The starting design is a nanobody set against a largely helical face of a putative TetR-family transcriptional regulator from Mycobacteroides abscessus, possibly just one domain of it.

Target: MDDLLKAVCVEIQRRRAAEWAKLLNPVTTGSDVAADELATILARYVSDSCNAHSVTGKLARAHHALMVIAQHRPVLHLSLAEENREHVRLLREALQRMKASASHLDAVLVSKYLTGAVAEQLAIPDAGLAPQADITALLAALT

Starting nanobody: DVQLVESGGGLVQPGGSLRLSCAASESISDIFLLAWYRQGPGEQRELVAVIFDSGSTGYADSVKGRFTISRDNAKNMVYLLMSNLRPEDTAVYYCNRLFPDPWGQGTQVTVSS

Predicted starting complex, target first:
């Protein structure tokens, strides 16, 4: 039983990692980026995650369901922790194209905002989320 | 949001076969993951088989090689073909998404001589 649930979790994580790679590939393989350009890219992730019909949105819903399940199924803790570490690592690489000295903590803060923004919008669709403005302010505070 | 109704259960002898059906009230073509669960007497509900929108499948070890999940997006149906049934497969079977959607009534499968 737990092995199937873990396999489902791993497959969702694999697909989410592929979506992150597609999103961030232009940043991590290209020239340095401006803060507002990176903010636009990250805001698109939040918007896509809130779109029930997009691949990113379907995966965001599945991920949040797994996080609820994990509260009662410790078998998922290691896989979810590993996914979070990789997500933070990729975000740090992207942030370093904006600011070479971007730290692990900078990436953690951006990651927590993105995760929270998606979770809030999934729970409260009419909450008036403003991801572009929020992320722009966050990235400005890092520079 | 989507309603899923299970059917096809019944009483079978050990070694027998059954095909469970799950009818969806709306299109399932965009549903990322559909699954069969089961709950035996005095047990917690457990995940048995999954099918992704890609067609990829997964099975609990206890049923691997004996059960086959499939989906027919044109008919809005999910199926569970169960073969070589054993008494421990006795349970109420449920079809659902990964999310904590409301559960249907399920369909009873009883494997007994």
């Amino acid at each position: 039983m737990d092995d199937l649930l873990k396999a489902v979790c791993v497959e969702i994580q694999r697909r989410r990692a592929a979506e992150w790679a597609k999103l961030l590939n232009p940043v991590t393989t290209g020239s340095d980026v401006a803060a507002d350009e990176l903010a636009t890219i990250l805001a698109r992730y939040v918007s896509d995650s809130c779109n029930a019909h997009s691949v990113t949105g379907k995966l965001a819903r599945a991920h949040h369901a797994l996080m609820v399940i994990a509260q009662h199924r410790p078998v998922l803790h290691l896989s979810l922790a590993e996914e979070n570490r990789e997500h933070v690592r990729l975000l740090r690489e992207a942030l370093q194209r904006m600011k070479a000295s971007a730290s692990h903590l900078d990436a953690v803060l951006v990651s927590k905002y993105l995760t929270g923004a998606v979770a809030e919008q999934l729970a409260i669709p009419d909450a008036g989320l403003a991801p572009q403005a929020d992320i722009t302010a966050l990235l400005a505070a890092l520079t | 949001d989507v309603q899923l109704v299970e059917s096809g259960g019944g009483l079978v002898q050990p070694g027998g076969s059954l095909r469970l059906s799950c009818a969806a009230s709306e299109s399932i073509s965009d549903i990322f993951l559909l699954a069969w669960y089961r709950q035996g007497p005095g047990e917690q509900r457990e995940l048995v088989a999954v099918i992704f929108d890609s067609g990829s499948t997964g099975y609990a070890d206890s049923v691997k090689g004996r059960f086959t999940i499939s989906r027919d997006n044109a008919k809005n149906m999910v199926y569970l073909l169960m073969s070589n049934l054993r008494p421990e497969d006795t349970a109420v079977y449920y079809c659902n998404r990964l999310f904590p959607d409301p559960w249907g009534q399920g369909t009873q499968v009883t494997v007994s001589s």

Numbering is sequential along each chain, not an antibody scheme. In CDR1, Phe32 lies against the target's Ile12, Arg15, Leu59 and Ala62. In CDR2, Val50 and Phe52 cover the target's Val8, and Asp53 forms a salt bridge with its Arg15. CDR3 reaches the target's Ala62, while the framework meets its Met1 and Leu4.

All structures and outcomes here are computed by modelling the interface, not measured. Substitutions are always in the nanobody, and the starting design is the first running best.

## Variant 1

Asp30 makes a backbone hydrogen bond with the target's Lys58, Phe32 covers the patch around its Leu59, and Leu98 touches its Ala62. What happens with alanine in place of Asp30, glutamine in place of Phe32 and glycine in place of Leu98?

The modelled interface deteriorates sharply, and no reliable placement emerges. Removing two hydrophobic side chains probably matters, but the substitutions cannot be judged separately.

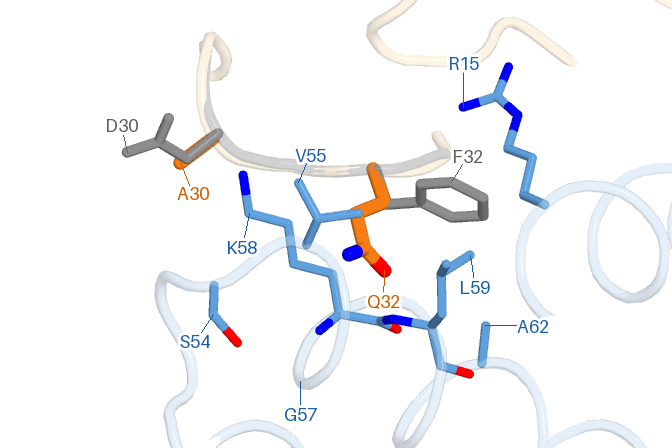
Gln32 and Ala30 are overlaid on the earlier pose near the target's Arg15, Lys58 and Leu59, with old side chains gray, new ones orange and target residues blue. These views use one predicted model apiece and draw its polar contacts as dashes; the text follows the consensus of the predictions, so the two can differ.

## Variant 2

Phe99 rests against the target's Arg61, Ala62 and Ala65, and Phe32 shares Ala62. How does the design fare with arginine in place of Phe32 and lysine in place of Phe99?

It is predicted to bind far worse, with no dependable pose. Positive charges plausibly suit neither the hydrophobic surface nor its bordering arginines.

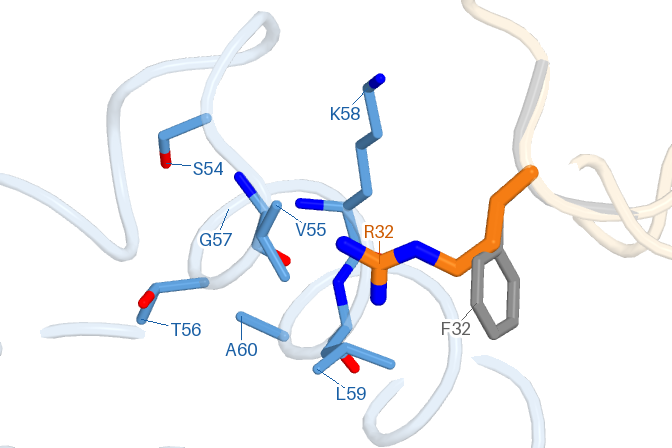
Arg32 is overlaid on the earlier pose beside target residues Ser54 to Ala60.

## Variant 3

Val50 touches the target's Leu4 and Val8, and Phe32 spans its Ile12 and Leu59. What follows from valine in place of Phe32 and methionine in place of Val50?

The pair is expected to hurt. Met50 keeps the same partners, but Val32 touches only the target's Lys58. Valine may be too short for this patch, though methionine could also contribute.

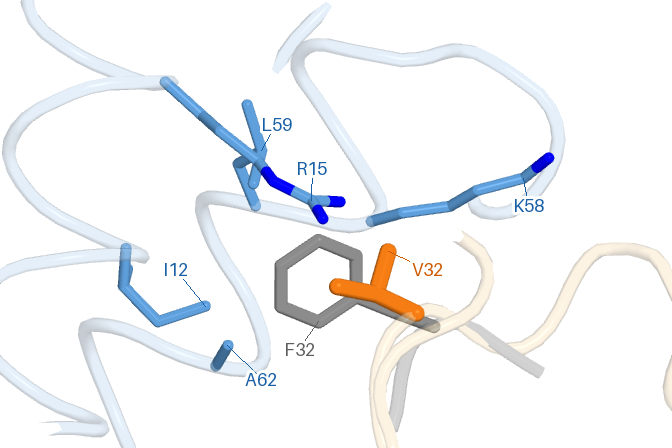
Val32 appears with the target's Ile12, Arg15, Lys58, Leu59 and Ala62.

## Variant 4

Gly58 grazes the target's Leu4, while Asp30 and Phe32 meet its Lys58 and Leu59, respectively. What about tryptophan in place of Asp30, arginine in place of Phe32 and leucine in place of Gly58?

The result is a large predicted loss, without a trustworthy pose. Arg32 is again a suspect, but its companions prevent a firm attribution.

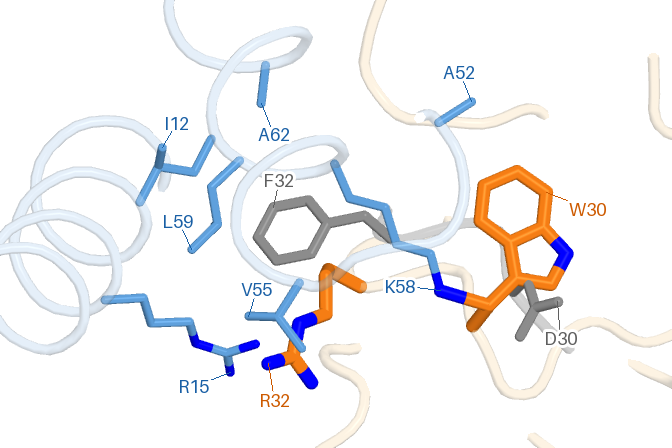
Arg32 and Trp30 appear with the target's Ile12, Arg15, Lys58 and Leu59.

## Variant 5

Ser56 and Pro100 have no consistent target contact, and Gly58 only brushes the target's Leu4. What comes of valine in place of Ser56, leucine in place of Gly58 and glycine in place of Pro100?

The modelled interface improves, and all three substitutions enter the running best. Leu58 lies against the target's Ala7 and Val8, while Val56 and Gly100 make no lasting contact and Phe99 leaves the target's Ala65. Added hydrophobic coverage is a plausible cause, though altered loop shape may count too.

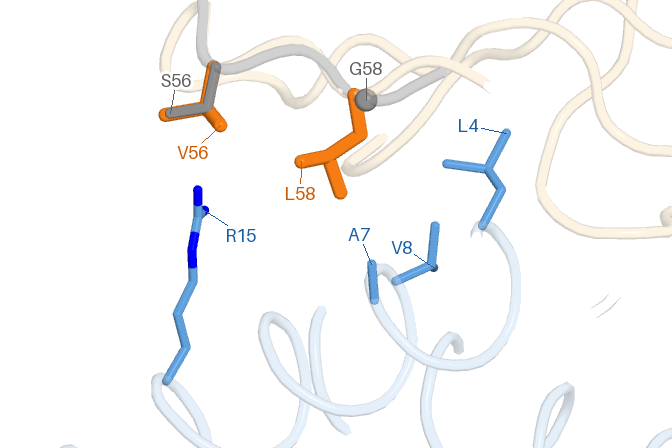
Leu58 and Val56 appear with the target's Leu4, Ala7, Val8 and Arg15.

## Variant 6

Phe52 touches the target's Val8 and Glu11, and Phe99 now meets its Ile69. What is the effect of aspartate in place of Phe52 and tyrosine in place of Phe99?

Predicted binding is about the same, so neither is kept. Asp52 forms a salt bridge with the target's Arg15, but Asp53 loses its own. Tyr99 touches the target's Leu5 and Ile69 and hydrogen-bonds to its Arg73. Gains and losses may cancel.

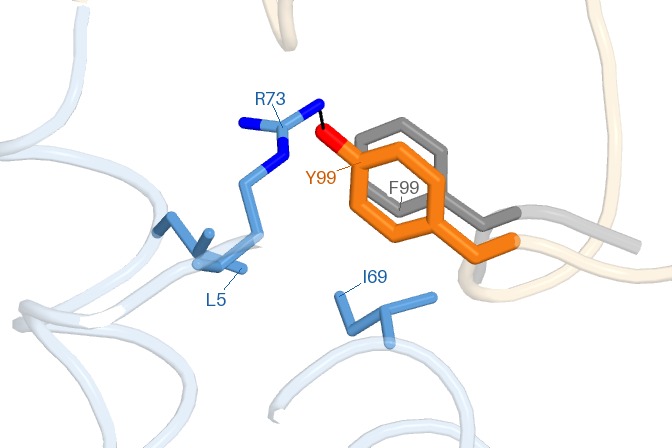
Tyr99 appears with the target's Leu5, Ile69 and Arg73.

## Variant 7

Phe32 currently contacts the target's Ile12, Arg15, Lys58, Leu59 and Ala62. What does arginine in place of Phe32 do alone?

It is predicted to impair binding severely, leaving the pose unresolved. This substitution is therefore sufficient for a large loss, probably because it puts positive charge on hydrophobic surface between the target's Arg15 and Lys58.

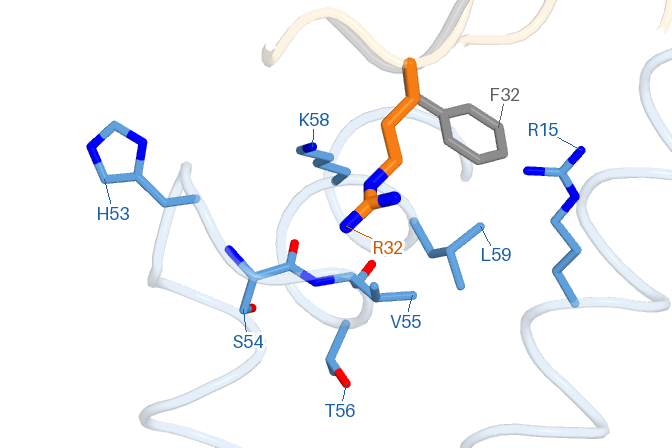
Arg32 is overlaid on the earlier pose near the target's Arg15, His53, Lys58 and Leu59.

## Variant 8

Asp30 now hydrogen-bonds to the target's His53, Phe32 covers its Leu59 patch, and Phe52 meets its Val8 and Glu11. What happens with asparagine in place of both Asp30 and Phe32, and tyrosine in place of Phe52?

The variant is predicted to bind much worse and finds no convincing placement. Although the substitutions are not separated, this fits the idea that position 32 tolerates polar side chains poorly even when they are uncharged.

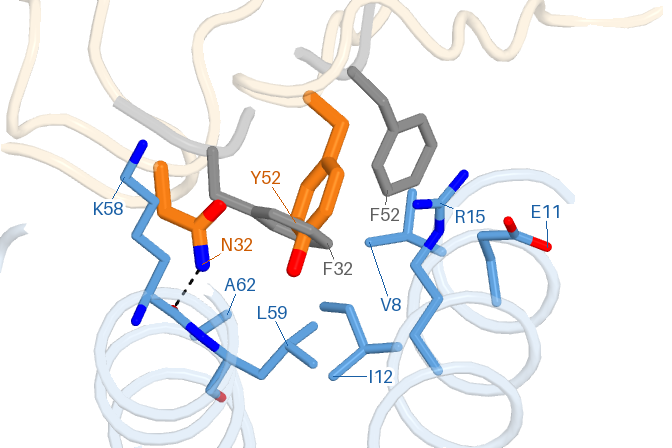
Asn32 and Tyr52 appear with the target's Val8, Glu11, Ile12, Arg15 and Leu59.

## Variant 9

Phe32 still spans the target's Ile12 and Leu59, while Asp101 has no regular target partner. How do leucine in place of Phe32 and glycine in place of Asp101 fare?

They bring a predicted gain, and both join the running best. Leu32 touches only the target's Lys58 and Leu59, and Gly101 stays out of steady contact. Leu33 and Leu98 gain the target's Val8 and Phe52 gains its Ile12, although Leu98 leaves Ala65 and Leu66. The nanobody may settle more comfortably, but either substitution could be responsible.

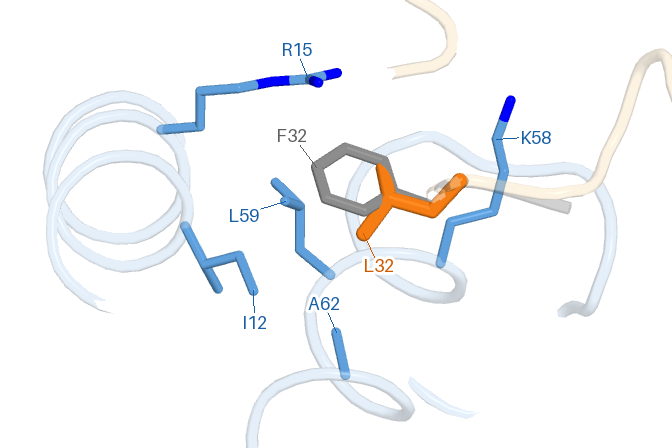
Leu32 appears with the target's Ile12, Arg15, Lys58, Leu59 and Ala62.

## Variant 10

Leu33 sits against the target's Val8 and Ile12. What does tryptophan in place of Leu33 do?

It is expected to hurt. Trp33 contacts the target's Lys58, Leu59 and Ala62 instead, while Leu32 loses Leu59, Val50 loses Leu4 and Phe52 loses Val8. The bulky ring seems to displace its neighbours, outweighing new framework contacts.

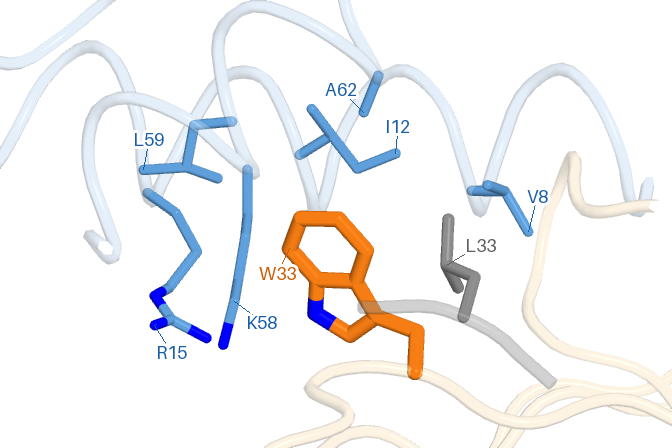
Trp33 appears with the target's Val8, Ile12, Lys58, Leu59 and Ala62.

## Variant 11

The nanobody's Ser54 only skims the target's Arg15. What follows from aspartate in place of Ser54?

This is predicted to improve binding and is carried into the running best. Asp54 forms a salt bridge with Arg15, and Phe52 gains contact with that arginine while leaving the target's Val8. Pairing opposite charges is the likely benefit.

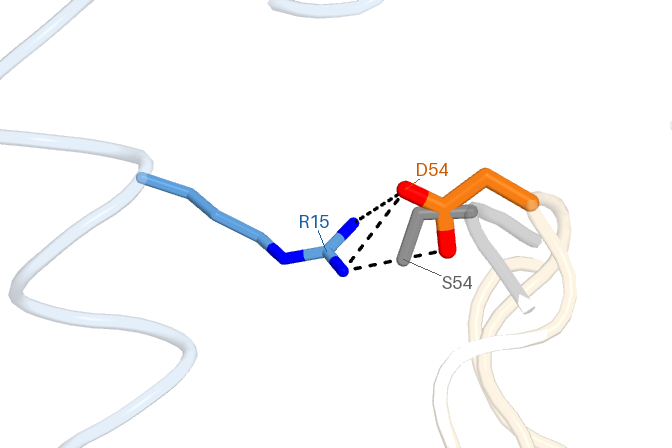
Asp54 appears with the target's Arg15.

## Variant 12

Leu32 touches the target's Lys58 and Leu59, and Val50 its Leu4 and Val8. What about isoleucine in place of Leu32 and phenylalanine in place of Val50?

The modelled interface deteriorates. Both residues keep the same partners, so contacts do not explain the loss. As in variant 3, branching near the backbone at 32 accompanies extra bulk at 50, and either might fit poorly.

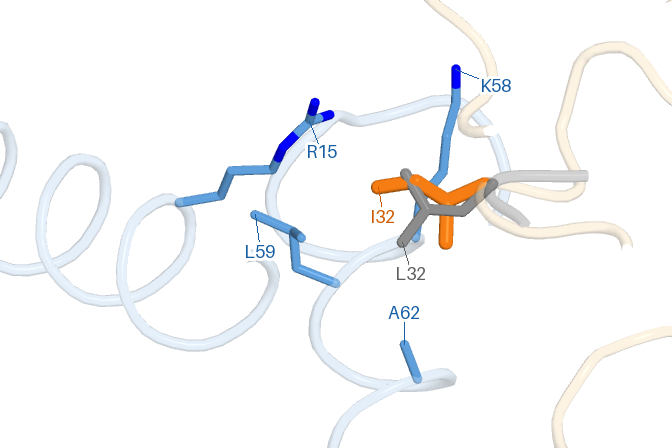
Ile32 appears with the target's Arg15, Lys58, Leu59 and Ala62.

## Variant 13

Phe52 now lies against the target's Glu11, Ile12 and Arg15. What does tyrosine in place of Phe52 do alone?

The design is predicted to bind worse. Tyr52 keeps those contacts and adds a hydrogen bond to the backbone of the target's Val8, so the loss has no obvious explanation. Burying the hydroxyl may cost more than the bond returns.

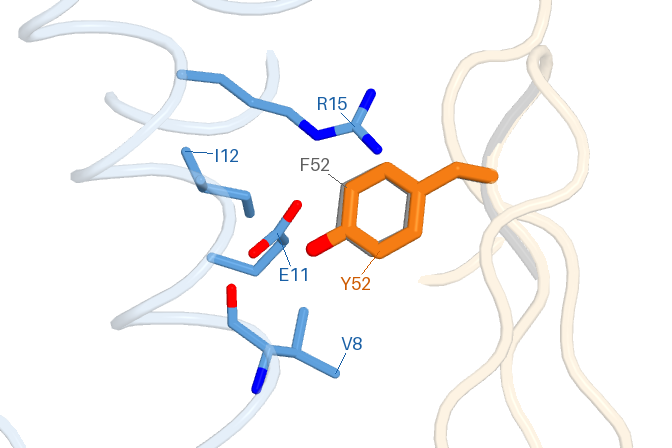
Tyr52 appears with the target's Val8, Glu11, Ile12 and Arg15.

## Variant 14

Val50 covers the target's Leu4 and Val8, and Tyr59 makes only glancing contact with Leu4. What comes of arginine in place of Val50 and phenylalanine in place of Tyr59?

A large loss is predicted, and the placement becomes uncertain. A long, charged side chain on hydrophobic surface is the likelier cause, though neither substitution is tested alone.

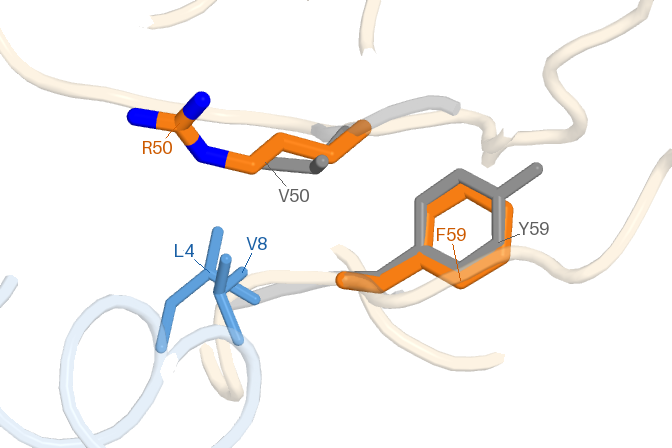
Arg50 and Phe59 appear with the target's Leu4 and Val8.

## Variant 15

Asp30 rests against the target's His53 and hydrogen-bonds to it. What is the effect of glutamate in place of Asp30?

The modelled interface is essentially as good as before, and Asp30 stays. Glu30 only brushes the target's His53 and Lys58, while Asp61 gains a backbone hydrogen bond with its Asp3. The His53 bond may be dispensable, or its loss may be offset.

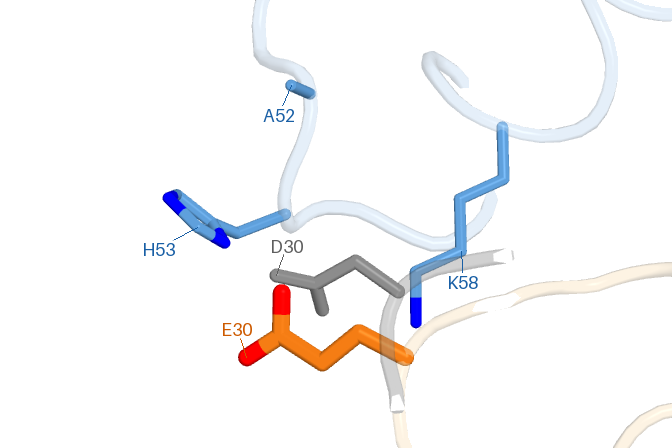
Glu30 appears with the target's Ala52, His53 and Lys58.

## The final design and what the target wants

The overall best is variant 11, which carries Leu32, Asp54, Val56, Leu58, Gly100 and Gly101. It is predicted to bind far better than the start, with a confidently modelled interface.

Final nanobody: DVQLVESGGGLVQPGGSLRLSCAASESISDILLLAWYRQGPGEQRELVAVIFDDGVTLYADSVKGRFTISRDNAKNMVYLLMSNLRPEDTAVYYCNRLFGGPWGQGTQVTVSS

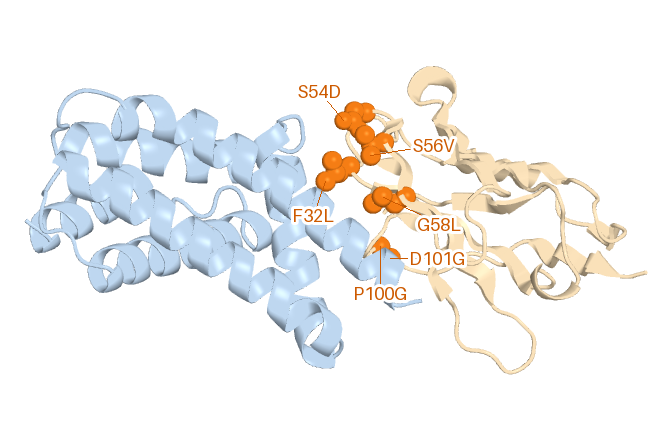
The final complex shows the target in pale blue, the nanobody in pale orange and side chains that differ from the start as orange spheres.

The predictions favor hydrophobic coverage of the target's helices, with moderately sized side chains at the centre. The nanobody's Leu32 meets the target's Lys58 and Leu59, while Leu33, Val50, Leu58 and Leu98 gather around its Val8. Phe52 covers the target's Glu11, Ile12 and Arg15, and Phe99 reaches its Ile12, Ala65, Leu66 and Ile69.

They also favor acidic residues facing the target's basic ones. Asp54 pairs with the target's Arg15, the one gain traced to a single substitution, and Asp53 pairs with its Lys58. Aspartate and glutamate perform similarly at position 30.

The clearest things to avoid are arginine at 32, tryptophan at 33 and tyrosine at 52, each predicted to hurt on its own. Other polar residues at 32, valine or isoleucine there, and larger or charged residues at 50 also look unfavorable, but that evidence comes only from combined substitutions.